# Editing a nanobody against a Macrostomum lignano protein-disulfide reductase

Covering a protein surface displaces water, which is favorable over hydrocarbon but costly over charged and polar groups unless they find new partners. This site on a protein-disulfide reductase from Macrostomum lignano presented both kinds of chemistry, on helices and neighboring loops. All structures and binding effects described here were computed, and none has been checked by experiment.

Target sequence, possibly one domain of the protein: MSAKITPLSLTVQDKARNVHKGSDVFKGKKIMLYFSAHWCPPCRTFTPALALFYEEAKASHPNLECVFVSCDRDEASMLSYFNESHGDYYVLPFNSEERTGLAKQYQVSGIPCLIVVDEEGKVLKPNAREDVQKGNFAAINQW

Starting nanobody (VHH): DVQLVESGGGLVQPGGSLRLSCAASESIFSSPMMAWYRQGPGEQRELVAVITSSGRARYADSVKGRFTISRDNAKNMVYLLMSNLRPEDTAVYYCNRFPGGPWGQGTQVTVSS

Backbone model:
Amino acid sequence: MSAKITPLSLTVQDKARNVHKGSDVFKGKKIMLYFSAHWCPPCRTFTPALALFYEEAKASHPNLECVFVSCDRDEASMLSYFNESHGDYYVLPFNSEERTGLAKQYQVSGIPCLIVVDEEGKVLKPNAREDVQKGNFAAINQW
Amino acid sequence: DVQLVESGGGLVQPGGSLRLSCAASESIFSSPMMAWYRQGPGEQRELVAVITSSGRARYADSVKGRFTISRDNAKNMVYLLMSNLRPEDTAVYYCNRFPGGPWGQGTQVTVSS
């Protein structure tokens, strides 16, 4: 039986290419797991809105975090998409086995997919895309 | 129900500029993201730019550095300043709450010599 992947067990990168341990950055947080790819047209519409949502919400909800889990086909595409379109949050490294492991664990069948979890990977909100689309920052309190 | 009326479209030469306006019939202060979309001939409607109530904005890659979205919450207005226009910017432009719909008439922008 495979071990459960948790935010605390992840290794992630920020936009400056700094590497972070999930145990350092996700303790006590609500983590948006964002499954997305640049080749996906609905993702290209949703990602700018998510980036703005995160930037606005972070000021009043410092316990909110986000991790881009890329479904891009190569690292260059993932990194250009992350740098150009995403908010100032984290990405799983392209070579990470957790990229596909998380998609399997949460039974992700399509993108864009936005799942909110706690630090131990318990689902707090199975689909948060509508809250983002509506700009509903108060919903974060209910996740 | 918010009513949004787009204006300011027209015919412009390549390299030219145009400012689109969007008038809202109601206050847009309750933290909605406002956006401009466009639909070219035979194409699907696409996001051009999105802006929050605090004025932070994101843009489609095809228009970055050339277009600027802004909003005036006191006047219930959203604007799109388009610079260095290209023939591929030819489209009907729509203003709406993100993620959009229902759609109105829009305003036609035609970039042609």

Residues are numbered sequentially along each chain, without an antibody numbering scheme. Each trial was made from the best design so far and compared with it.

## Trial 1: Position 56

Changing R to K at position 56, in CDR2, gave a better predicted binder. The arginine had formed a salt bridge with target E56, whereas the lysine packed against that glutamate. Elsewhere, binder R58 gained contact with target A51, and binder M33 lost contact with target L52. The edit kept the positive charge beside an acidic residue, but these contacts did not clearly explain the gain. K56 was carried forward.

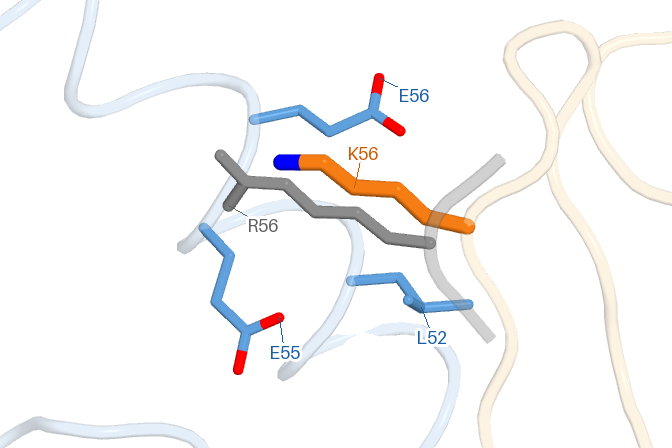
R to K at position 56 near target L52, E55 and E56, with the old side chain gray, the new one orange and target residues blue. Throughout, dashed lines are the polar contacts of just the one model drawn; the text goes by what most predictions agree on, which may be fewer bonds.

## Trial 2: Position 58

With R to G at position 58, in CDR2, the nanobody was a much poorer predicted binder. The arginine had lain against target P48, A51 and L52 and hydrogen-bonded to the backbone of target S85 and H86. The variant could not be placed reliably. Glycine has no side chain for either job, and that loss probably outweighed any relief from removing a positive charge near target K15. R58 stayed.

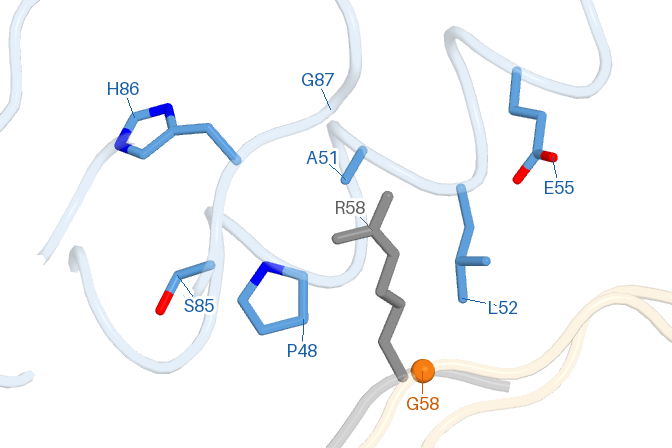
R to G at position 58, with target P48, A51, L52, S85 and H86.

## Trial 3: Position 33

A poorer predicted binder resulted from M to F at position 33, in CDR1. The methionine had touched target A49, while the phenylalanine rested on target L52 and F53 instead. These were reasonable partners for an aromatic ring, so the contacts alone did not account for the decline. Flexible methionine may simply have fitted the space better, and it was kept.

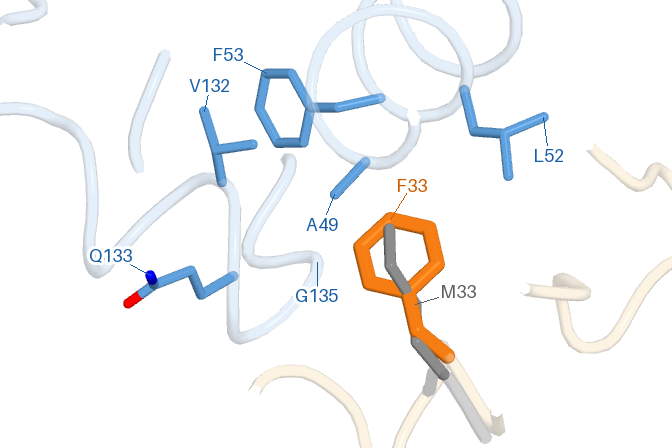
M to F at position 33, with target A49, L52 and F53.

## Trial 4: Positions 52 and 54

Two CDR2 edits, T to H at position 52 and S to H at position 54, made a much poorer predicted binder. Both original residues had hydrogen-bonded to target E56, and the threonine had also packed against it and target L52. Modeling gave no dependable binding arrangement for the variant. Two rings may have crowded a space that suited small hydroxyl-bearing side chains, though their separate effects were unknown. Neither edit was retained.

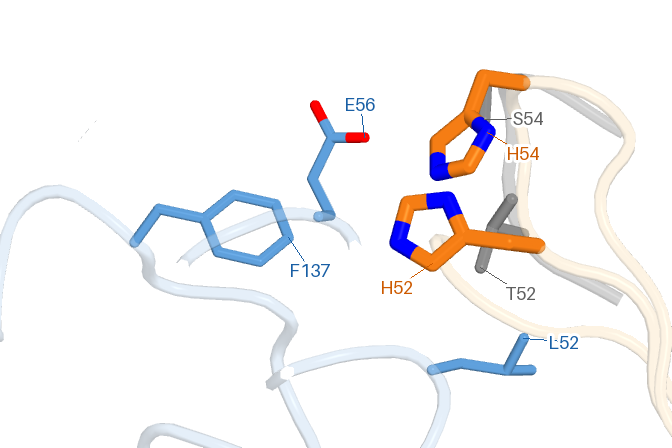
T to H at position 52 and S to H at position 54, with target L52, E56 and F137.

## Trial 5: Positions 52 and 98

The design with T to L at position 52 and F to L at position 98, in CDR3, was a far poorer predicted binder. Binder L52 kept the packing against target L52 and E56 but could not supply the threonine's hydrogen bond. Binder F98 had covered target T45, A49 and Q133, whereas its replacement only grazed the last two.

Binder S54 also lost its hydrogen bond to target E56, although binder K56 gained a salt bridge there. Either thinner CDR3 packing or the lost hydrogen bonds could have been responsible. The pair was discarded.

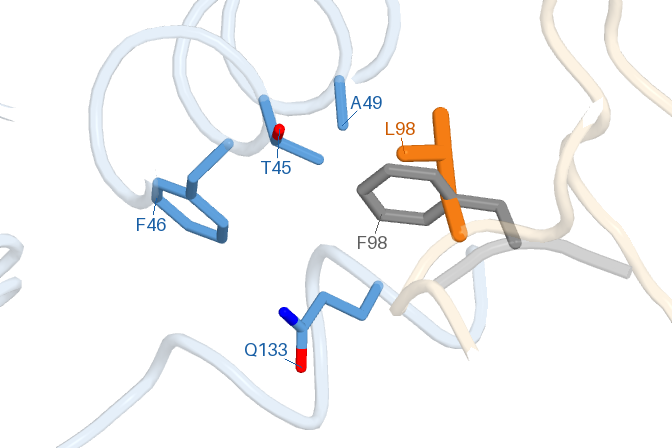
F to L at position 98, with target T45, F46, A49 and Q133.

## Trial 6: Positions 52 and 98

Combining T to Y at position 52 with F to K at position 98 produced a much poorer predicted binder. No trustworthy pose emerged to show what replaced the threonine's contacts with target L52 and E56, or the phenylalanine's with target T45, A49 and Q133. Tyrosine may have been too bulky, and lysine put a charge where an apolar ring had been. The two effects could not be separated, and both edits were dropped.

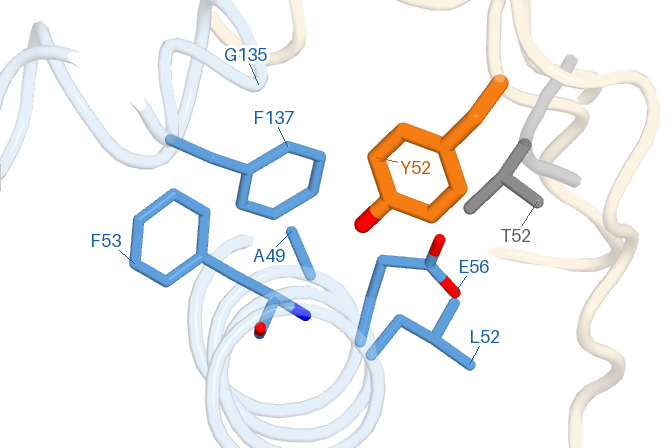
T to Y at position 52, with target A49, L52, F53 and E56.

## Trial 7: Positions 98 and 99

The nanobody was a poorer predicted binder after F to K at position 98 and P to E at position 99, both in CDR3. Of the phenylalanine's partners, the lysine kept only target A49. The proline had touched target Q133, and the glutamate extended this to target K134 without forming a salt bridge. Binder M33 also regained target L52. The added contacts may not have repaid the loss of the ring, but neither edit was isolated, and neither was kept.

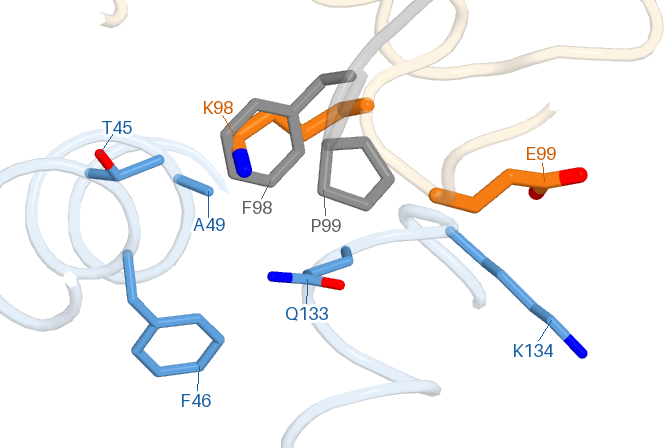
F to K at position 98 and P to E at position 99, with target T45, A49, Q133 and K134.

## Trial 8: Position 98

On its own, F to L at position 98 yielded a far poorer predicted binder. The ring had spanned target T45, A49 and Q133, and with leucine the nanobody's placement became uncertain. Being hydrophobic was apparently not enough here, which suggested that the ring's breadth and flat shape mattered. This edit could therefore have accounted for the decline in trial 5. F98 remained.

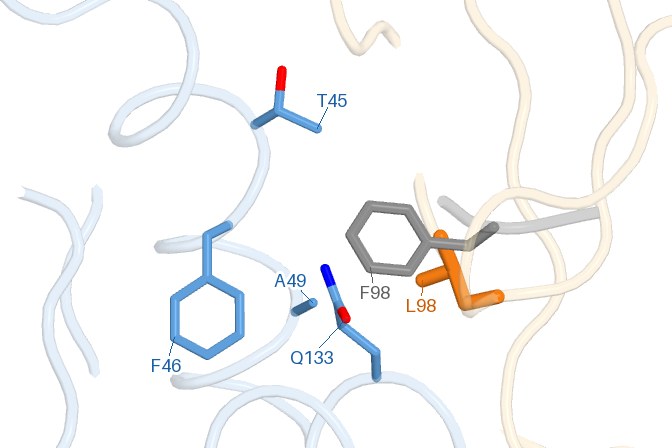
F to L at position 98, with target T45, F46, A49 and Q133.

## Trial 9: Positions 56 and 57

Together, K to F at position 56 and A to R at position 57, in CDR2, gave a much poorer predicted binder. The lysine had lain against target E56, and the alanine had only brushed target L52. The variant had no credible modeled position on the target. Phenylalanine removed a positive charge beside a glutamate, while arginine added bulk next door, and either could have disturbed the fit. Both were set aside.

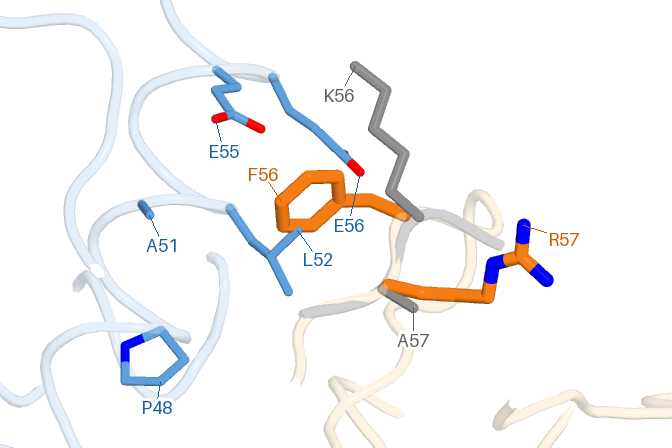
K to F at position 56 and A to R at position 57, with the variant laid onto the earlier design's pose near target L52, E55 and E56.

## Trial 10: Position 32

A far poorer predicted binder came from P to I at position 32, in CDR1. The proline had sat against target K134 and G135, and the isoleucine variant could not be positioned with confidence. Proline restricts the backbone, so it may have held the loop in a shape that a branched side chain could not maintain. P32 was retained.

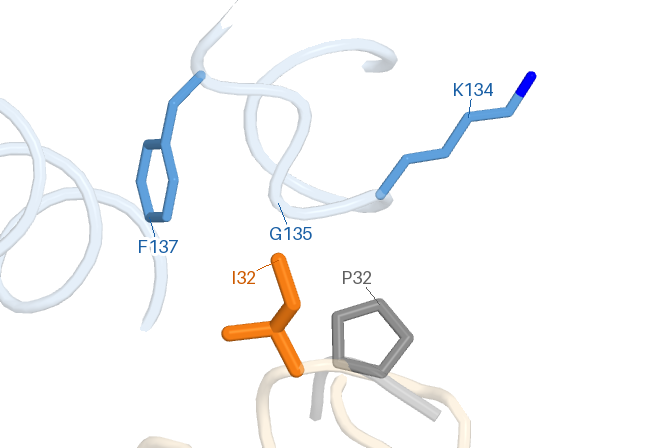
P to I at position 32, with target K134, G135 and F137.

## Trial 11: Position 56

Changing K to N at position 56 left the nanobody a poorer predicted binder. The asparagine hydrogen-bonded to target E56, where the lysine had packed, and binder framework residue L47 lost contact with target T45. A short, neutral side chain seemed to suit this acidic edge less well than lysine, despite the new bond. K56 stayed.

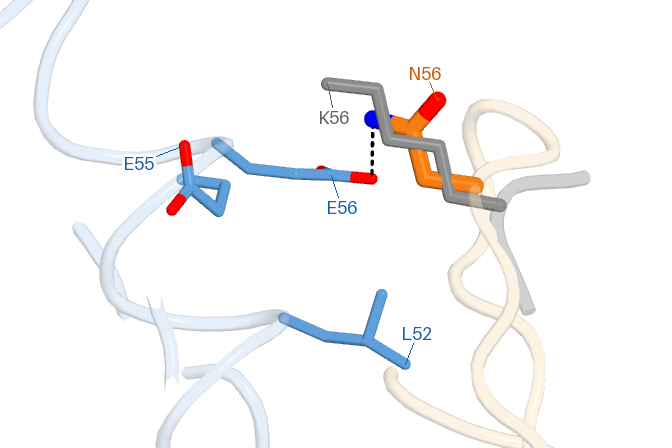
K to N at position 56, with target L52, E55 and E56.

## Trial 12: Position 58

With R to H at position 58, the design was a much poorer predicted binder. As with glycine, no convincing pose was found. Histidine is shorter and mostly neutral, so it probably could not both lie across target P48, A51 and L52 and reach the backbone of target S85 and H86, as arginine had. The edit was not kept.

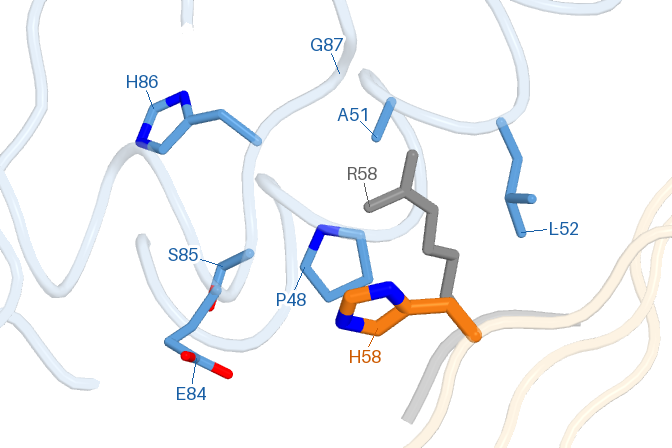
R to H at position 58, with target P48, A51, L52, S85 and H86.

## Trial 13: Positions 52 and 99

Pairing T to L at position 52 with P to F at position 99 made a much better predicted binder. Binder L52 packed against target L52 and E56, giving up the threonine's hydrogen bond. Where the proline had touched only target Q133, binder F99 also reached target E130 and K134, plausibly lying along their hydrocarbon portions.

Binder K56 exchanged its packing on target E56 for a salt bridge, perhaps compensating for the lost hydrogen bond. Binder R58 was no longer close to the like charge of target K15, and binder P32 lost contact with target K134. Neither edit was tested alone, so the credit belonged to the pair, and both were carried forward.

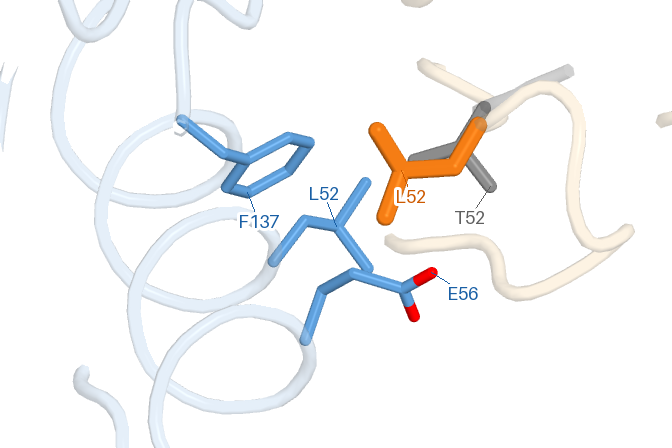
T to L at position 52, with target L52, E56 and F137.

## Trial 14: Position 98

The edit F to N at position 98 gave a far poorer predicted binder. The asparagine touched target A49 but lost target T45 and Q133. In CDR2, binder V50 lost its packing on target P48, binder S54 its hydrogen bond to target E56, and binder K56 its contact with target E55. These distant losses suggested that the ring helped seat the whole nanobody. F98 was kept.

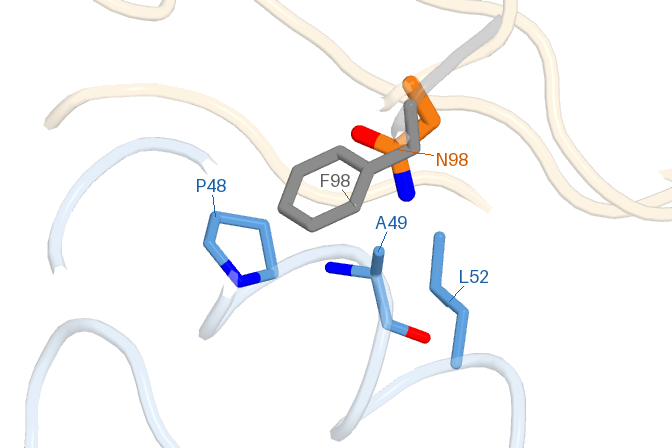
F to N at position 98, with the old binder laid onto the new pose near target P48, A49 and L52.

## Trial 15: Positions 51 and 52

The nanobody became a much poorer predicted binder with I to L at position 51 and L to Y at position 52, both in CDR2. Binder I51 had made only glancing contact with target L52, while binder L52 had packed against target L52 and E56. The variant's binding mode remained unresolved. Crowding by tyrosine would fit the earlier results with rings at position 52, although each of those also involved a second edit. Neither change was adopted.

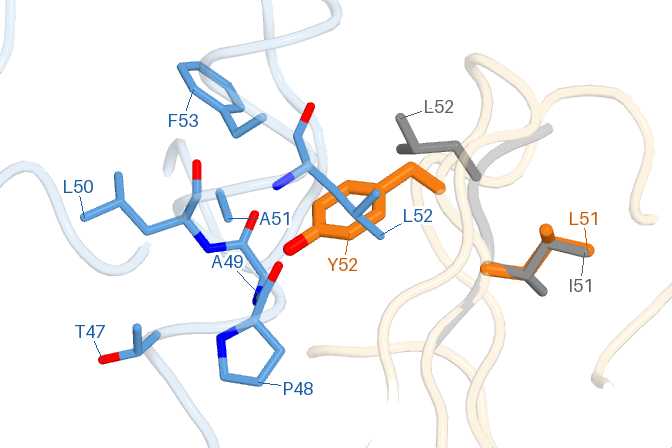
I to L at position 51 and L to Y at position 52, with the variant laid onto the earlier design's pose near target P48, A49, L52 and F53.

## The final design

The best design overall came from trial 13 and carried T to L at position 52, R to K at position 56 and P to F at position 99. It was a much better predicted binder than the starting nanobody, with a confidently modeled interface.

Final sequence: DVQLVESGGGLVQPGGSLRLSCAASESIFSSPMMAWYRQGPGEQRELVAVILSSGKARYADSVKGRFTISRDNAKNMVYLLMSNLRPEDTAVYYCNRFFGGPWGQGTQVTVSS

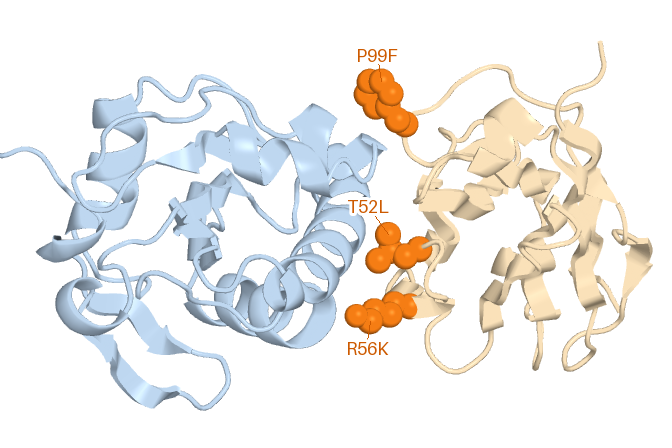
The whole final complex, with the target pale blue, the binder pale orange and side chains that differ from the start as orange spheres.

## What this target wants from a binder

The predictions favored apolar coverage of the helix bearing target P48, A49, L52 and F53. Binder M33 and L52 contributed to this, as did the unedited L47 and V50. In CDR3, they favored phenylalanine at position 98, spanning target T45, A49 and Q133. A second phenylalanine at position 99, against target E130, Q133 and K134, was favored in combination with leucine at position 52.

Around that core, the models preferred long, basic side chains at two binder positions: lysine at 56 beside target E55 and E56, and arginine at 58 reaching the backbone of target S85 and H86. Binder S54 supplied a hydrogen bond to target E56, and proline was preferred at binder position 32, against target G135.

The predictions argued against shortening binder R58, replacing binder F98, or putting isoleucine at position 32, phenylalanine at 33 or asparagine at 56. Rings at binder positions 52, 54 and 56 also looked unfavorable, though that evidence came only from paired edits.